# A nanobody against a stress responsive A/B barrel domain

The target is a stress responsive A/B barrel domain from Lewinellaceae: MSNAPTPGMIHTVYFWLKPSLSEEERADFVRGAEQLGTVPEVLHFYGGAPAATESRDVTDHSFDYSIHLFFENEAAQLAYQLHPIHLKFVDEQAAKFAVVKVFDSKA

The starting binder is a nanobody (VHH): ELQLVESGGGLVQAGGSLTVSCAASGDTSHIVSMGWSRQAPGKERELVAEILKNGRIYYADTVKGRFTISRDNAKNTLYLQMNSLKPEDTAMYYCAADTYRPNELSTHWGQGTQVTVSG

Computed backbone of the complex, before any changes:
């Protein structure tokens, strides 16, 4: 039926950005992050700010933006990290990061 | 093995001026921002000024209009020109650099230089 690869892993990143950034700098971060979804190895891309869900002891709404990328396997994720689009994102945006947390899981 | 060394601190009269410097050496290729923070006795360290790799500059409200941050990329040296100094500016001034390598964000600190404003 489908010739597209089946996802084998999920690469999730939570960003906390520097508080001093302007709204324009924050919007530019989002634009840059969304370009990551155009890397050929990325099967699915979802990004977003914290959702307005109920605050609970285990809920962490303190991040500014998250991205969730699906890959066929770890080799595809490595190819993504080395891809010029990803390198451009790092070059343009990493100065804005206050905290970055990466969660890689099997799918 | 990034090293940051501050210099230029000292005693100055209220209303005076002083420039502090920070020389960066070692692996400087991953620096994404540099800045100055200060800590007065009994107080928490506070960010004073920061310059990002893309040229964006931030100043704390308490120093805006009086302090100027700048960087000489050829010398890997960060400067803080402090004008119209007040006794409240008395603190240990620390240079900091943020570095980013894939999945590693780190802050490196110098040992600090003392600025004392009398009168």
């Amino acid at each position: 039926m489908s010739n597209a690869p089946t996802p084998g892993m999920i690469h999730t990143v939570y960003f906390w950005l520097k508080p001093s950034l302007s709204e324009e700098e924050r919007a530019d971060f989002v634009r840059g992050a969304e370009q990551l979804g155009t890397v050929p190895e990325v099967l699915h891309f979802y990004g977003g700010a914290p959702a307005a869900t109920e605050s609970r002891d285990v809920t962490d709404h303190s991040f500014d933006y998250s991205i969730h990328l699906f890959f066929e396997n770890e080799a595809a994720q490595l190819a993504y990290q080395l891809h010029p689009i990803h390198l451009k994102f790092v070059d343009e945006q990493a100065a804005k990061f206050a905290v970055v947390k990466v969660f890689d899981s099997k799918a | 093995e990034l090293q940051l060394v501050e210099s230029g601190g000292g005693l100055v009269q209220a209303g005076g001026s002083l420039t502090v410097s920070c020389a960066a050496s070692g692996d400087t290729s991953h620096i994404v921002s540099m800045g100055w923070s200060r800590q007065a006795p009994g107080k928490e360290r506070e960010l004073v000024a920061e310059i990002l790799k893309n040229g964006r500059i931030y100043y704390a409200d308490t120093v805006k209009g009086r302090f100027t941050i700048s960087r000489d990329n050829a010398k890997n040296t960060l400067y803080l020109q402090m004008n119209s100094l007040k006794p409240e500016d008395t603190a240990m001034y620390y240079c900091a650099a943020d570095t980013y390598r894939p999945n590693e964000l780190s802050t490196h600190w110098g040992q600090g230089t003392q600025v004392t404003v009398s009168g």

Residues are numbered sequentially along each chain, not by an antibody convention. All structures and binding outcomes described here come from computation, not from measurement.

## The site

The starting nanobody meets a surface of helices, strands and loops. Target Lys18, in a loop, forms a hydrogen bond with binder Ser33 and salt bridges with binder Glu50 and Asp98. Nearby, binder Val32, Leu52, Tyr100 and Leu105 cover a nonpolar patch made of target Val90, Ala94, Ala95, Phe97 and Ala98.

In CDR2, Lys53 and Arg56 pair with target Asp91 and Glu25 respectively, and Tyr58 rests on target Ser20. In CDR3, Asn103 reaches target Gln81. Each mutant is made from, and compared with, the working design, meaning the best design so far.

## Y58S/N103K

The double mutant Y58S/N103K ranks far lower than the starting design. Binder Tyr58 lies against target Ser20, and binder Asn103 hydrogen-bonds to target Gln81. With a small serine and a long, positive lysine in their places, the nanobody cannot be placed reliably on the target. Either mutation, or both, could be responsible.

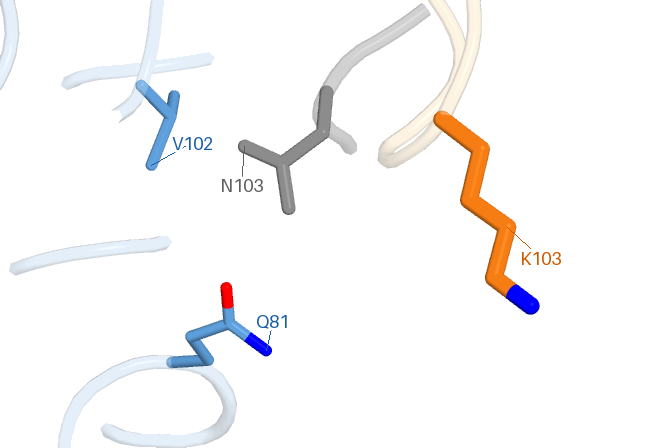
N103K beside target Gln81 and Val102, with the old side chain in gray, the new one in orange and target residues in blue. In every panel, a dashed line is a polar contact in that particular model; only those that persist from model to model count as bonds in the text.

## Y100D

With Y100D, computed binding goes down sharply. Tyr100 in CDR3 spreads its ring over target Val90, Ala94 and Phe97, whereas the aspartate mutant has no dependable docked arrangement. A short, charged side chain is probably a poor cover for this patch, since it must shed water without gaining a complementary charge.

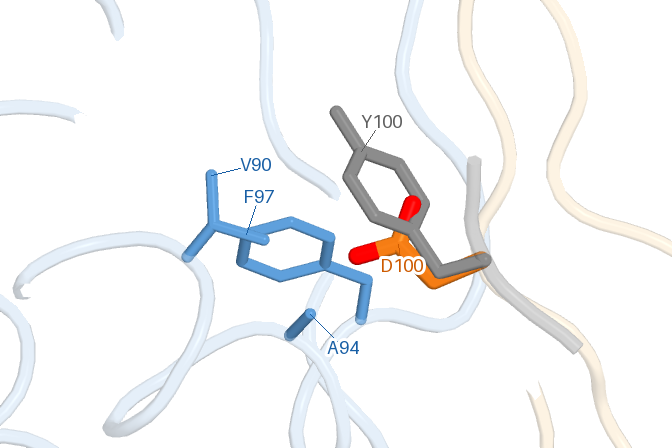
Y100D laid onto the working design's pose, with target Val90, Ala94 and Phe97.

## V32F

V32F is predicted to be damaging. Val32 in CDR1 sits against target Ala94 and Ala95, and with phenylalanine there the binding mode becomes uncertain. Both side chains are nonpolar, so shape is the likelier difficulty: alanines let a partner come close to the helix, where a compact valine may fit better than a ring.

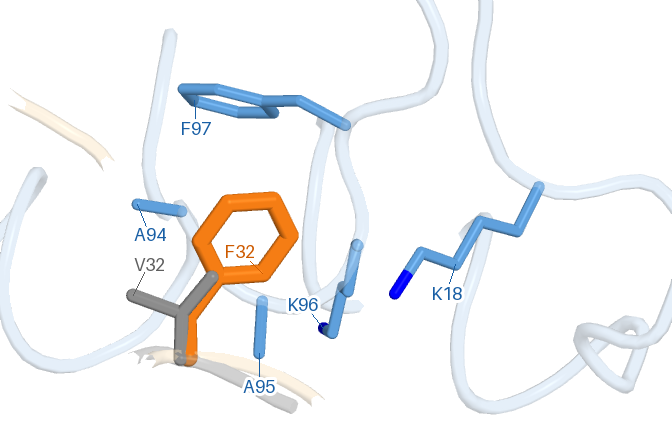
V32F superimposed on the working design's pose, near target Lys18, Ala94, Ala95, Lys96 and Phe97.

## S33D

The S33D mutant ranks far lower. Ser33 in CDR1 hydrogen-bonds to target Lys18, and although aspartate could in principle form a salt bridge there, no convincing complex emerges. The lysine already has binder Glu50 and Asp98 as partners, so another carboxylate may crowd the site and repel its neighbours.

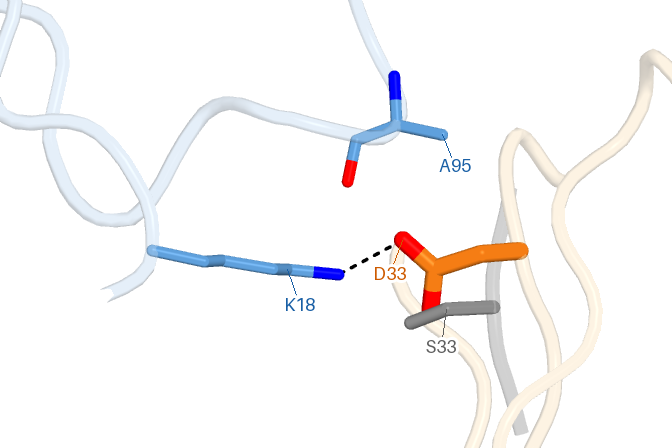
S33D with target Lys18 and Ala95.

## S33D/D98E

Computed binding falls steeply with S33D/D98E. Binder Ser33 and Asp98 both engage target Lys18, by a hydrogen bond and a salt bridge respectively, and the mutant yields no trustworthy placement. Lengthening the CDR3 acid by a methylene group does not rescue Asp33, though its effect alone is unknown.

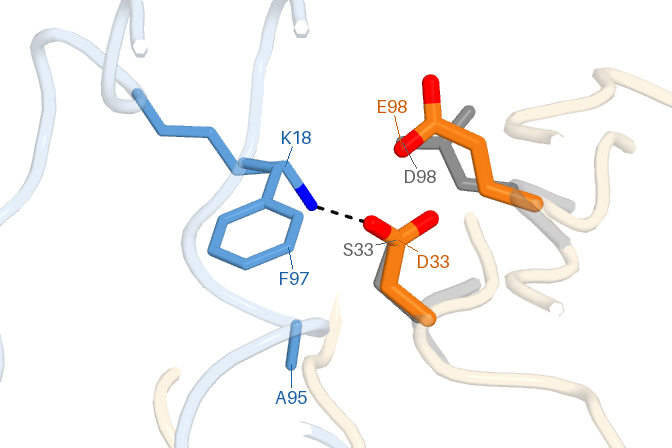
S33D and D98E with target Lys18, Ala95 and Phe97.

## Y100L

Y100L is predicted to be severely damaging. The packing of binder Tyr100 on target Val90, Ala94 and Phe97 gives way to a poorly defined complex. Since leucine fares badly as aspartate does, nonpolar character alone seems insufficient, and the patch may need the reach and flat face of the ring.

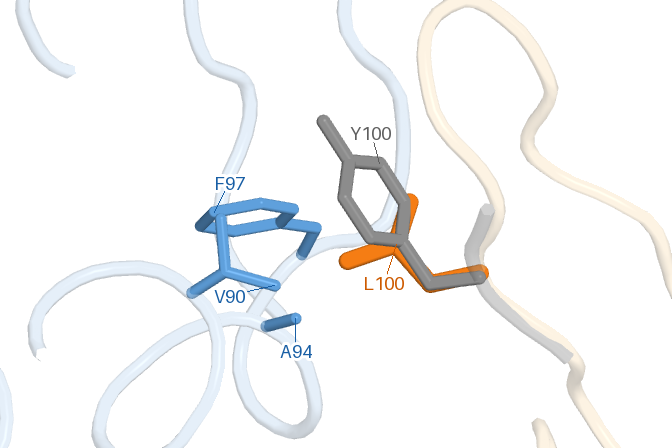
Y100L overlaid on the working design's pose, with target Val90, Ala94 and Phe97.

## Y58V

Y58V is predicted to be tolerated, ranking about level with the starting design. Valine at this CDR2 position touches target Ser20 as tyrosine does, while binder Leu52 shifts its contact from target Ala95 to Lys18. A ring is apparently not essential here. With no gain, the starting sequence remains the working design.

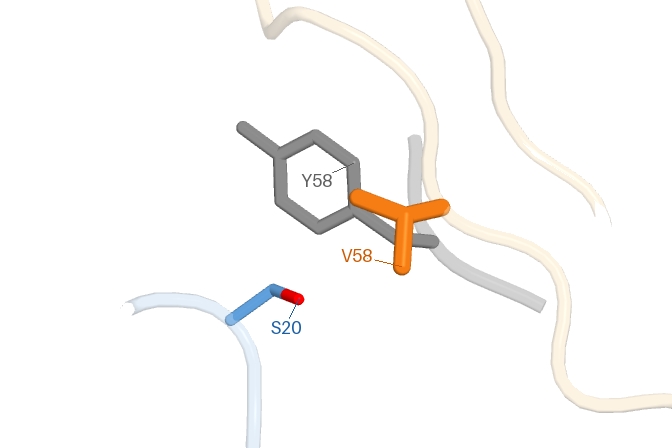
Y58V next to target Ser20.

## S33Y

With S33Y, the design ranks far lower. Binder Ser33 offers its hydroxyl to target Lys18, while tyrosine carries one much farther from the backbone and leaves the nanobody without a settled position. Taken with the aspartate result, this suggests that the space beside the lysine suits a small side chain.

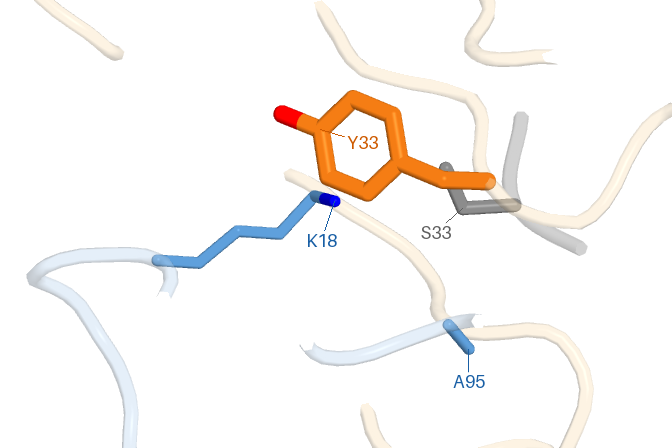
S33Y with target Lys18 and Ala95.

## E50Y

E50Y sends computed binding down by a large margin. Glu50 in CDR2 both lies against target Lys18 and pairs with its charge, and no reliable complex is found for the mutant. Losing the salt bridge is a plausible cause, although the bulk of the neutral ring could also contribute.

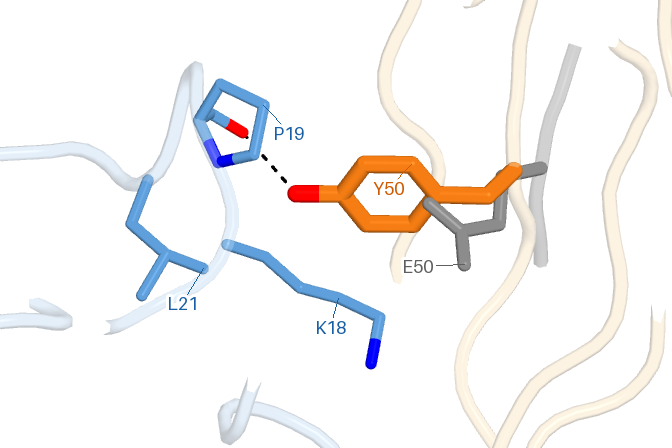
E50Y near target Lys18, Pro19 and Leu21.

## P102F/N103D

The double mutant P102F/N103D ranks far higher and becomes the working design. Pro102 in CDR3 has no lasting contact with the target, whereas phenylalanine reaches target Leu82 on a helix. Binder Asp103 keeps the hydrogen bond that asparagine makes to target Gln81 and also lies against target Val102 on a strand.

The loop thus adds packing while preserving its polar contact. Covering a leucine with an aromatic ring is a plausible source of the gain, but the mutations arrive together and their shares cannot be separated.

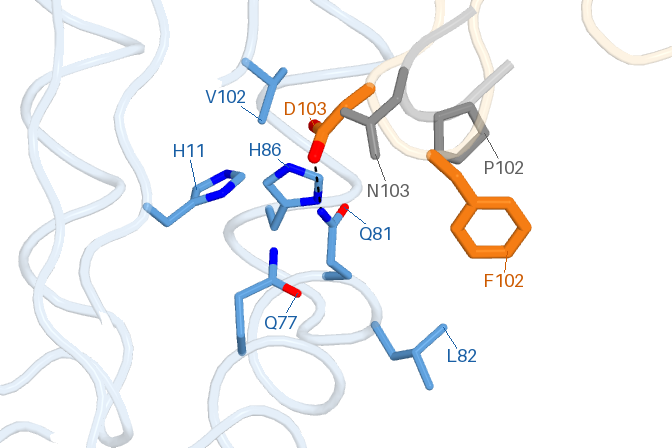
P102F and N103D among target His11, Gln77, Gln81, Leu82, His86 and Val102.

## V32T/F102P

Against the new working design, V32T/F102P is predicted to be strongly damaging. Binder Thr32, close to valine in shape, still meets target Ala94 and Ala95. The restored binder Pro102 gives up target Leu82 and only grazes Gln81. That loss fits a useful role for the phenylalanine, but placing a threonine hydroxyl against nonpolar alanines may also carry a cost.

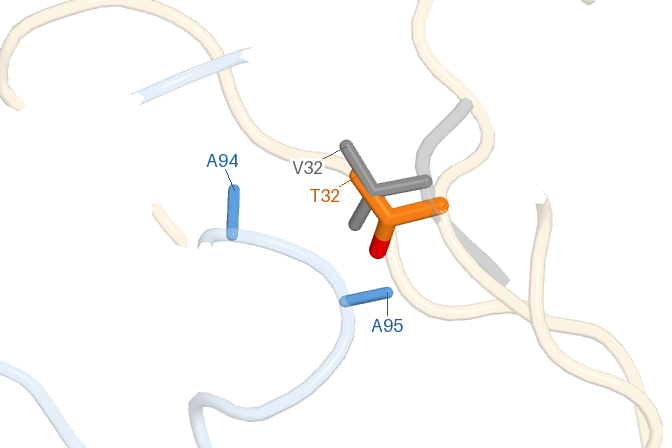
V32T against target Ala94 and Ala95.

## Y58F

Computed binding goes up with Y58F, and the mutation is carried forward. Binder Phe58 rests on target Ser20 just as tyrosine does, and elsewhere the salt bridge between binder Asp98 and target Lys18 is lost. These contacts do not explain the improvement, which comes from removing only the ring's hydroxyl.

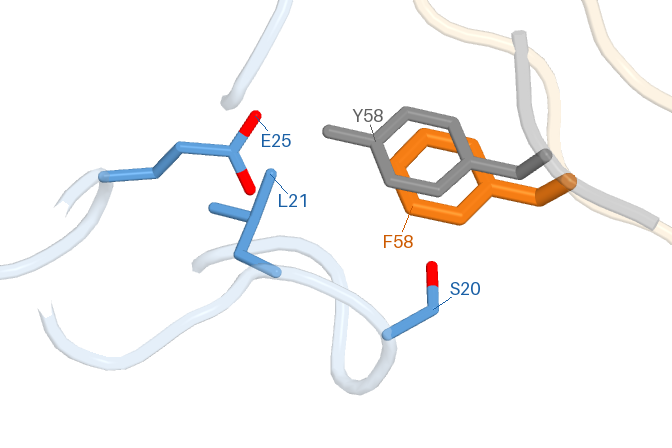
Y58F with target Ser20, Leu21 and Glu25.

## L105Y

The L105Y mutant ranks far lower. Leu105 in CDR3 nestles against target Phe97 and Ala98, and with tyrosine the model no longer settles on a clear binding mode. The longer, more rigid side chain and its polar tip probably fit badly in a space that suits leucine.

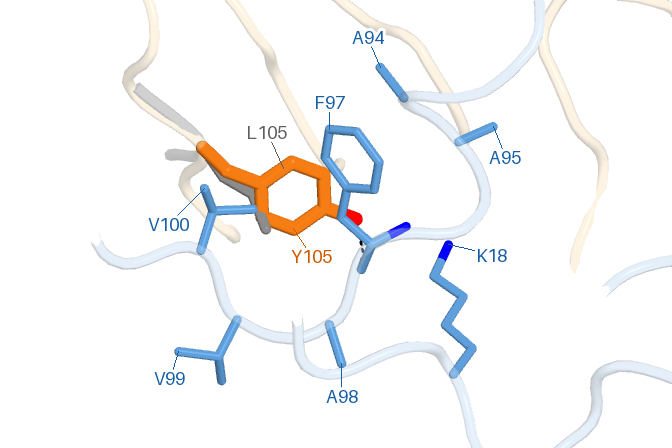
L105Y near target Lys18, Ala94, Ala95 and Phe97 through Val100.

## D103Y

With D103Y, computed binding goes down. Binder Asp103 hydrogen-bonds to target Gln81 and touches target Val102. Tyrosine hydrogen-bonds to target His11 instead, and lies against target His11, Gln81 and Val102. A wider footprint is therefore no guarantee of a better rank: the bond to Gln81, or the acid's charge, may be worth more than the added packing.

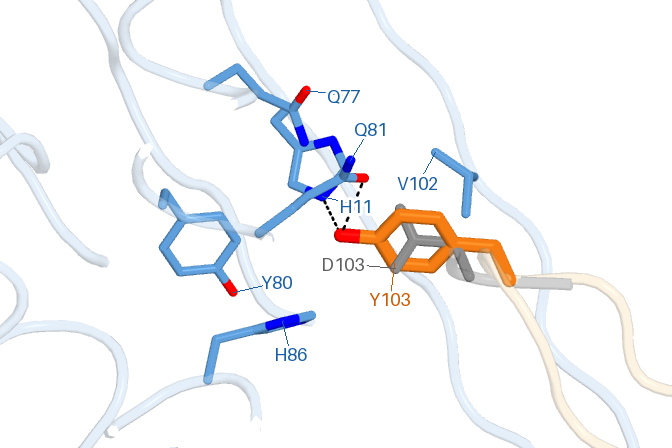
D103Y among target His11, Gln77, Tyr80, Gln81, His86 and Val102.

## V32L

V32L is predicted to be highly damaging. Binder Val32 fits against target Ala94 and Ala95, yet one more carbon and a shifted branch point leave the docking unresolved. Leucine and phenylalanine both lose to valine, which suggests a preference for a short side chain branched near the backbone.

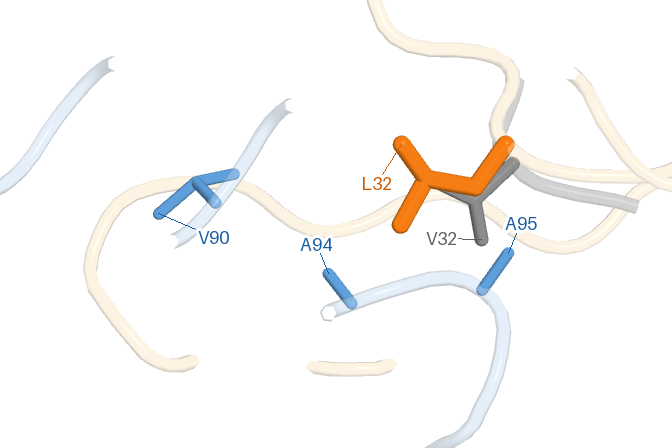
V32L with target Val90, Ala94 and Ala95.

## S33D/Y100G

S33D/Y100G ranks far below the working design. There, binder Ser33 bonds to target Lys18, and binder Tyr100 covers target Val90, Ala94, Phe97 and Val100. The mutant has no credible bound structure. Glycine removes the ring and may loosen CDR3, but S33D alone is damaging in the starting design, so the loss cannot be assigned to either mutation.

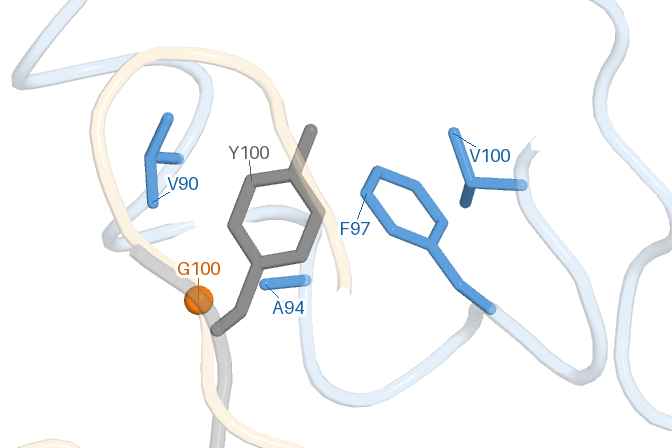
Y100G with target Val90, Ala94, Phe97 and Val100.

## L52W

L52W is predicted to be advantageous and joins the working design. Leu52 in CDR2 touches target Lys18 and Ala95, whereas tryptophan spans target Leu21, Glu25, Ala95 and Lys96. The salt bridge from binder Asp98 to target Lys18 also returns.

The broad indole probably fills space that leucine leaves open. Charged target residues can be part of such a surface, because glutamate and lysine have nonpolar stems on which a ring can rest.

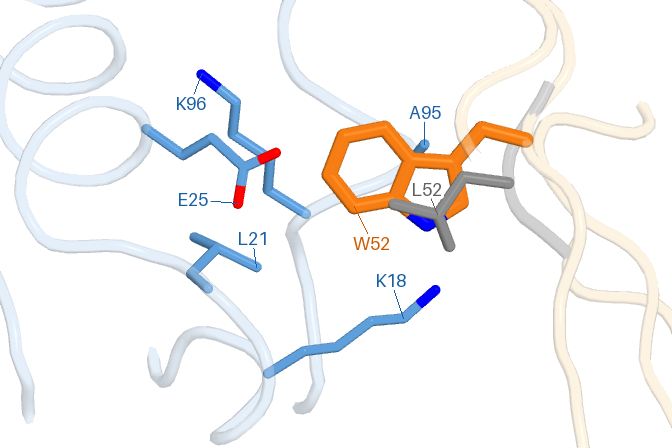
L52W among target Lys18, Leu21, Glu25, Ala95 and Lys96.

## S106E

Computed binding is essentially unchanged by S106E. Neither serine nor glutamate at this CDR3 position makes a persistent contact with the target, so the new charge presumably stays in solvent. The working design keeps Ser106.

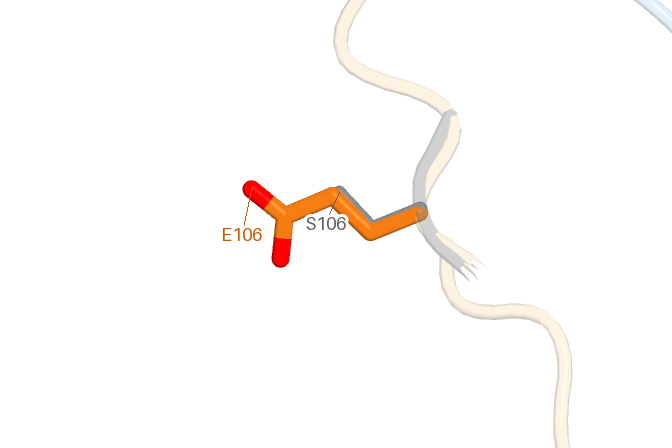
S106E, with no target residue close enough to be drawn.

## W52Y

The W52Y mutant ranks lower, and the binder keeps Trp52. Tyrosine retains the contacts with target Leu21 and Ala95 but loses those with Glu25 and Lys96. The advantage of tryptophan thus seems to lie in the area of its fused rings, which a single ring does not match.

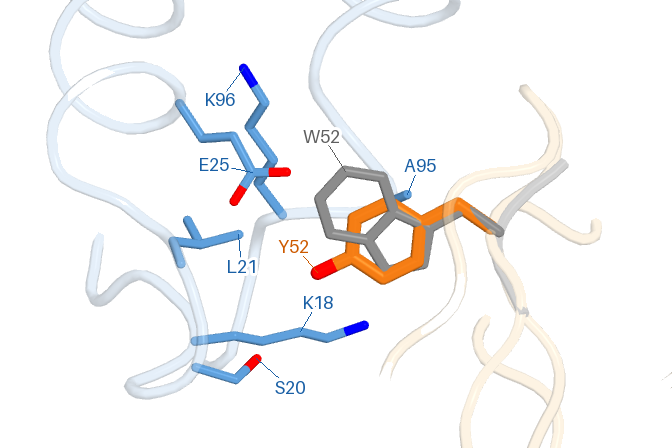
W52Y with target Lys18, Ser20, Leu21, Glu25, Ala95 and Lys96.

## The final design

The best design overall carries L52W/Y58F/P102F/N103D. It ranks far higher than the starting nanobody, and its interface is predicted with confidence.

Its sequence is: ELQLVESGGGLVQAGGSLTVSCAASGDTSHIVSMGWSRQAPGKERELVAEIWKNGRIFYADTVKGRFTISRDNAKNTLYLQMNSLKPEDTAMYYCAADTYRFDELSTHWGQGTQVTVSG

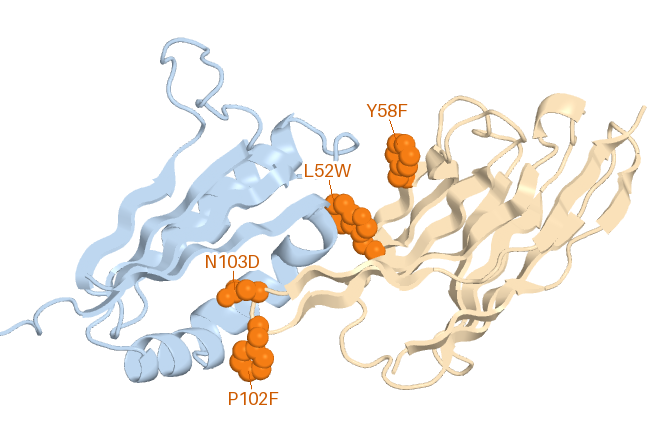
The whole final complex, with the target in pale blue, the binder in pale orange and the side chains that differ from the start as orange spheres.

## What this target wants from a binder

The predictions favor a closely fitted polar site around target Lys18, with a small Ser33 and acidic Glu50 and Asp98 on the binder. The Asp98 salt bridge may be less critical, since one improved design lacks it. Binder Lys53 and Arg56 keep their pairings with target Asp91 and Glu25, although no mutant tests them.

On the nonpolar patch around target Ala94 and Phe97, the predictions favor specific binder shapes: compact valine at 32, tyrosine at 100 and leucine at 105. Larger rings find room elsewhere, with binder Trp52 spanning target Leu21 to Lys96 and binder Phe102 covering target Leu82. The latter is favored together with binder Asp103, which hydrogen-bonds to target Gln81. At binder position 58, phenylalanine ranks above tyrosine for reasons the contacts leave open.

The binder mutations to avoid, by these predictions, are larger side chains at 32 and 33, loss of the ring at 100, tyrosine in place of Glu50, Asp103 or Leu105, and a smaller ring at 52. Added bulk appears to help where it reaches uncovered target surface while leaving the existing hydrogen bonds and close packing intact.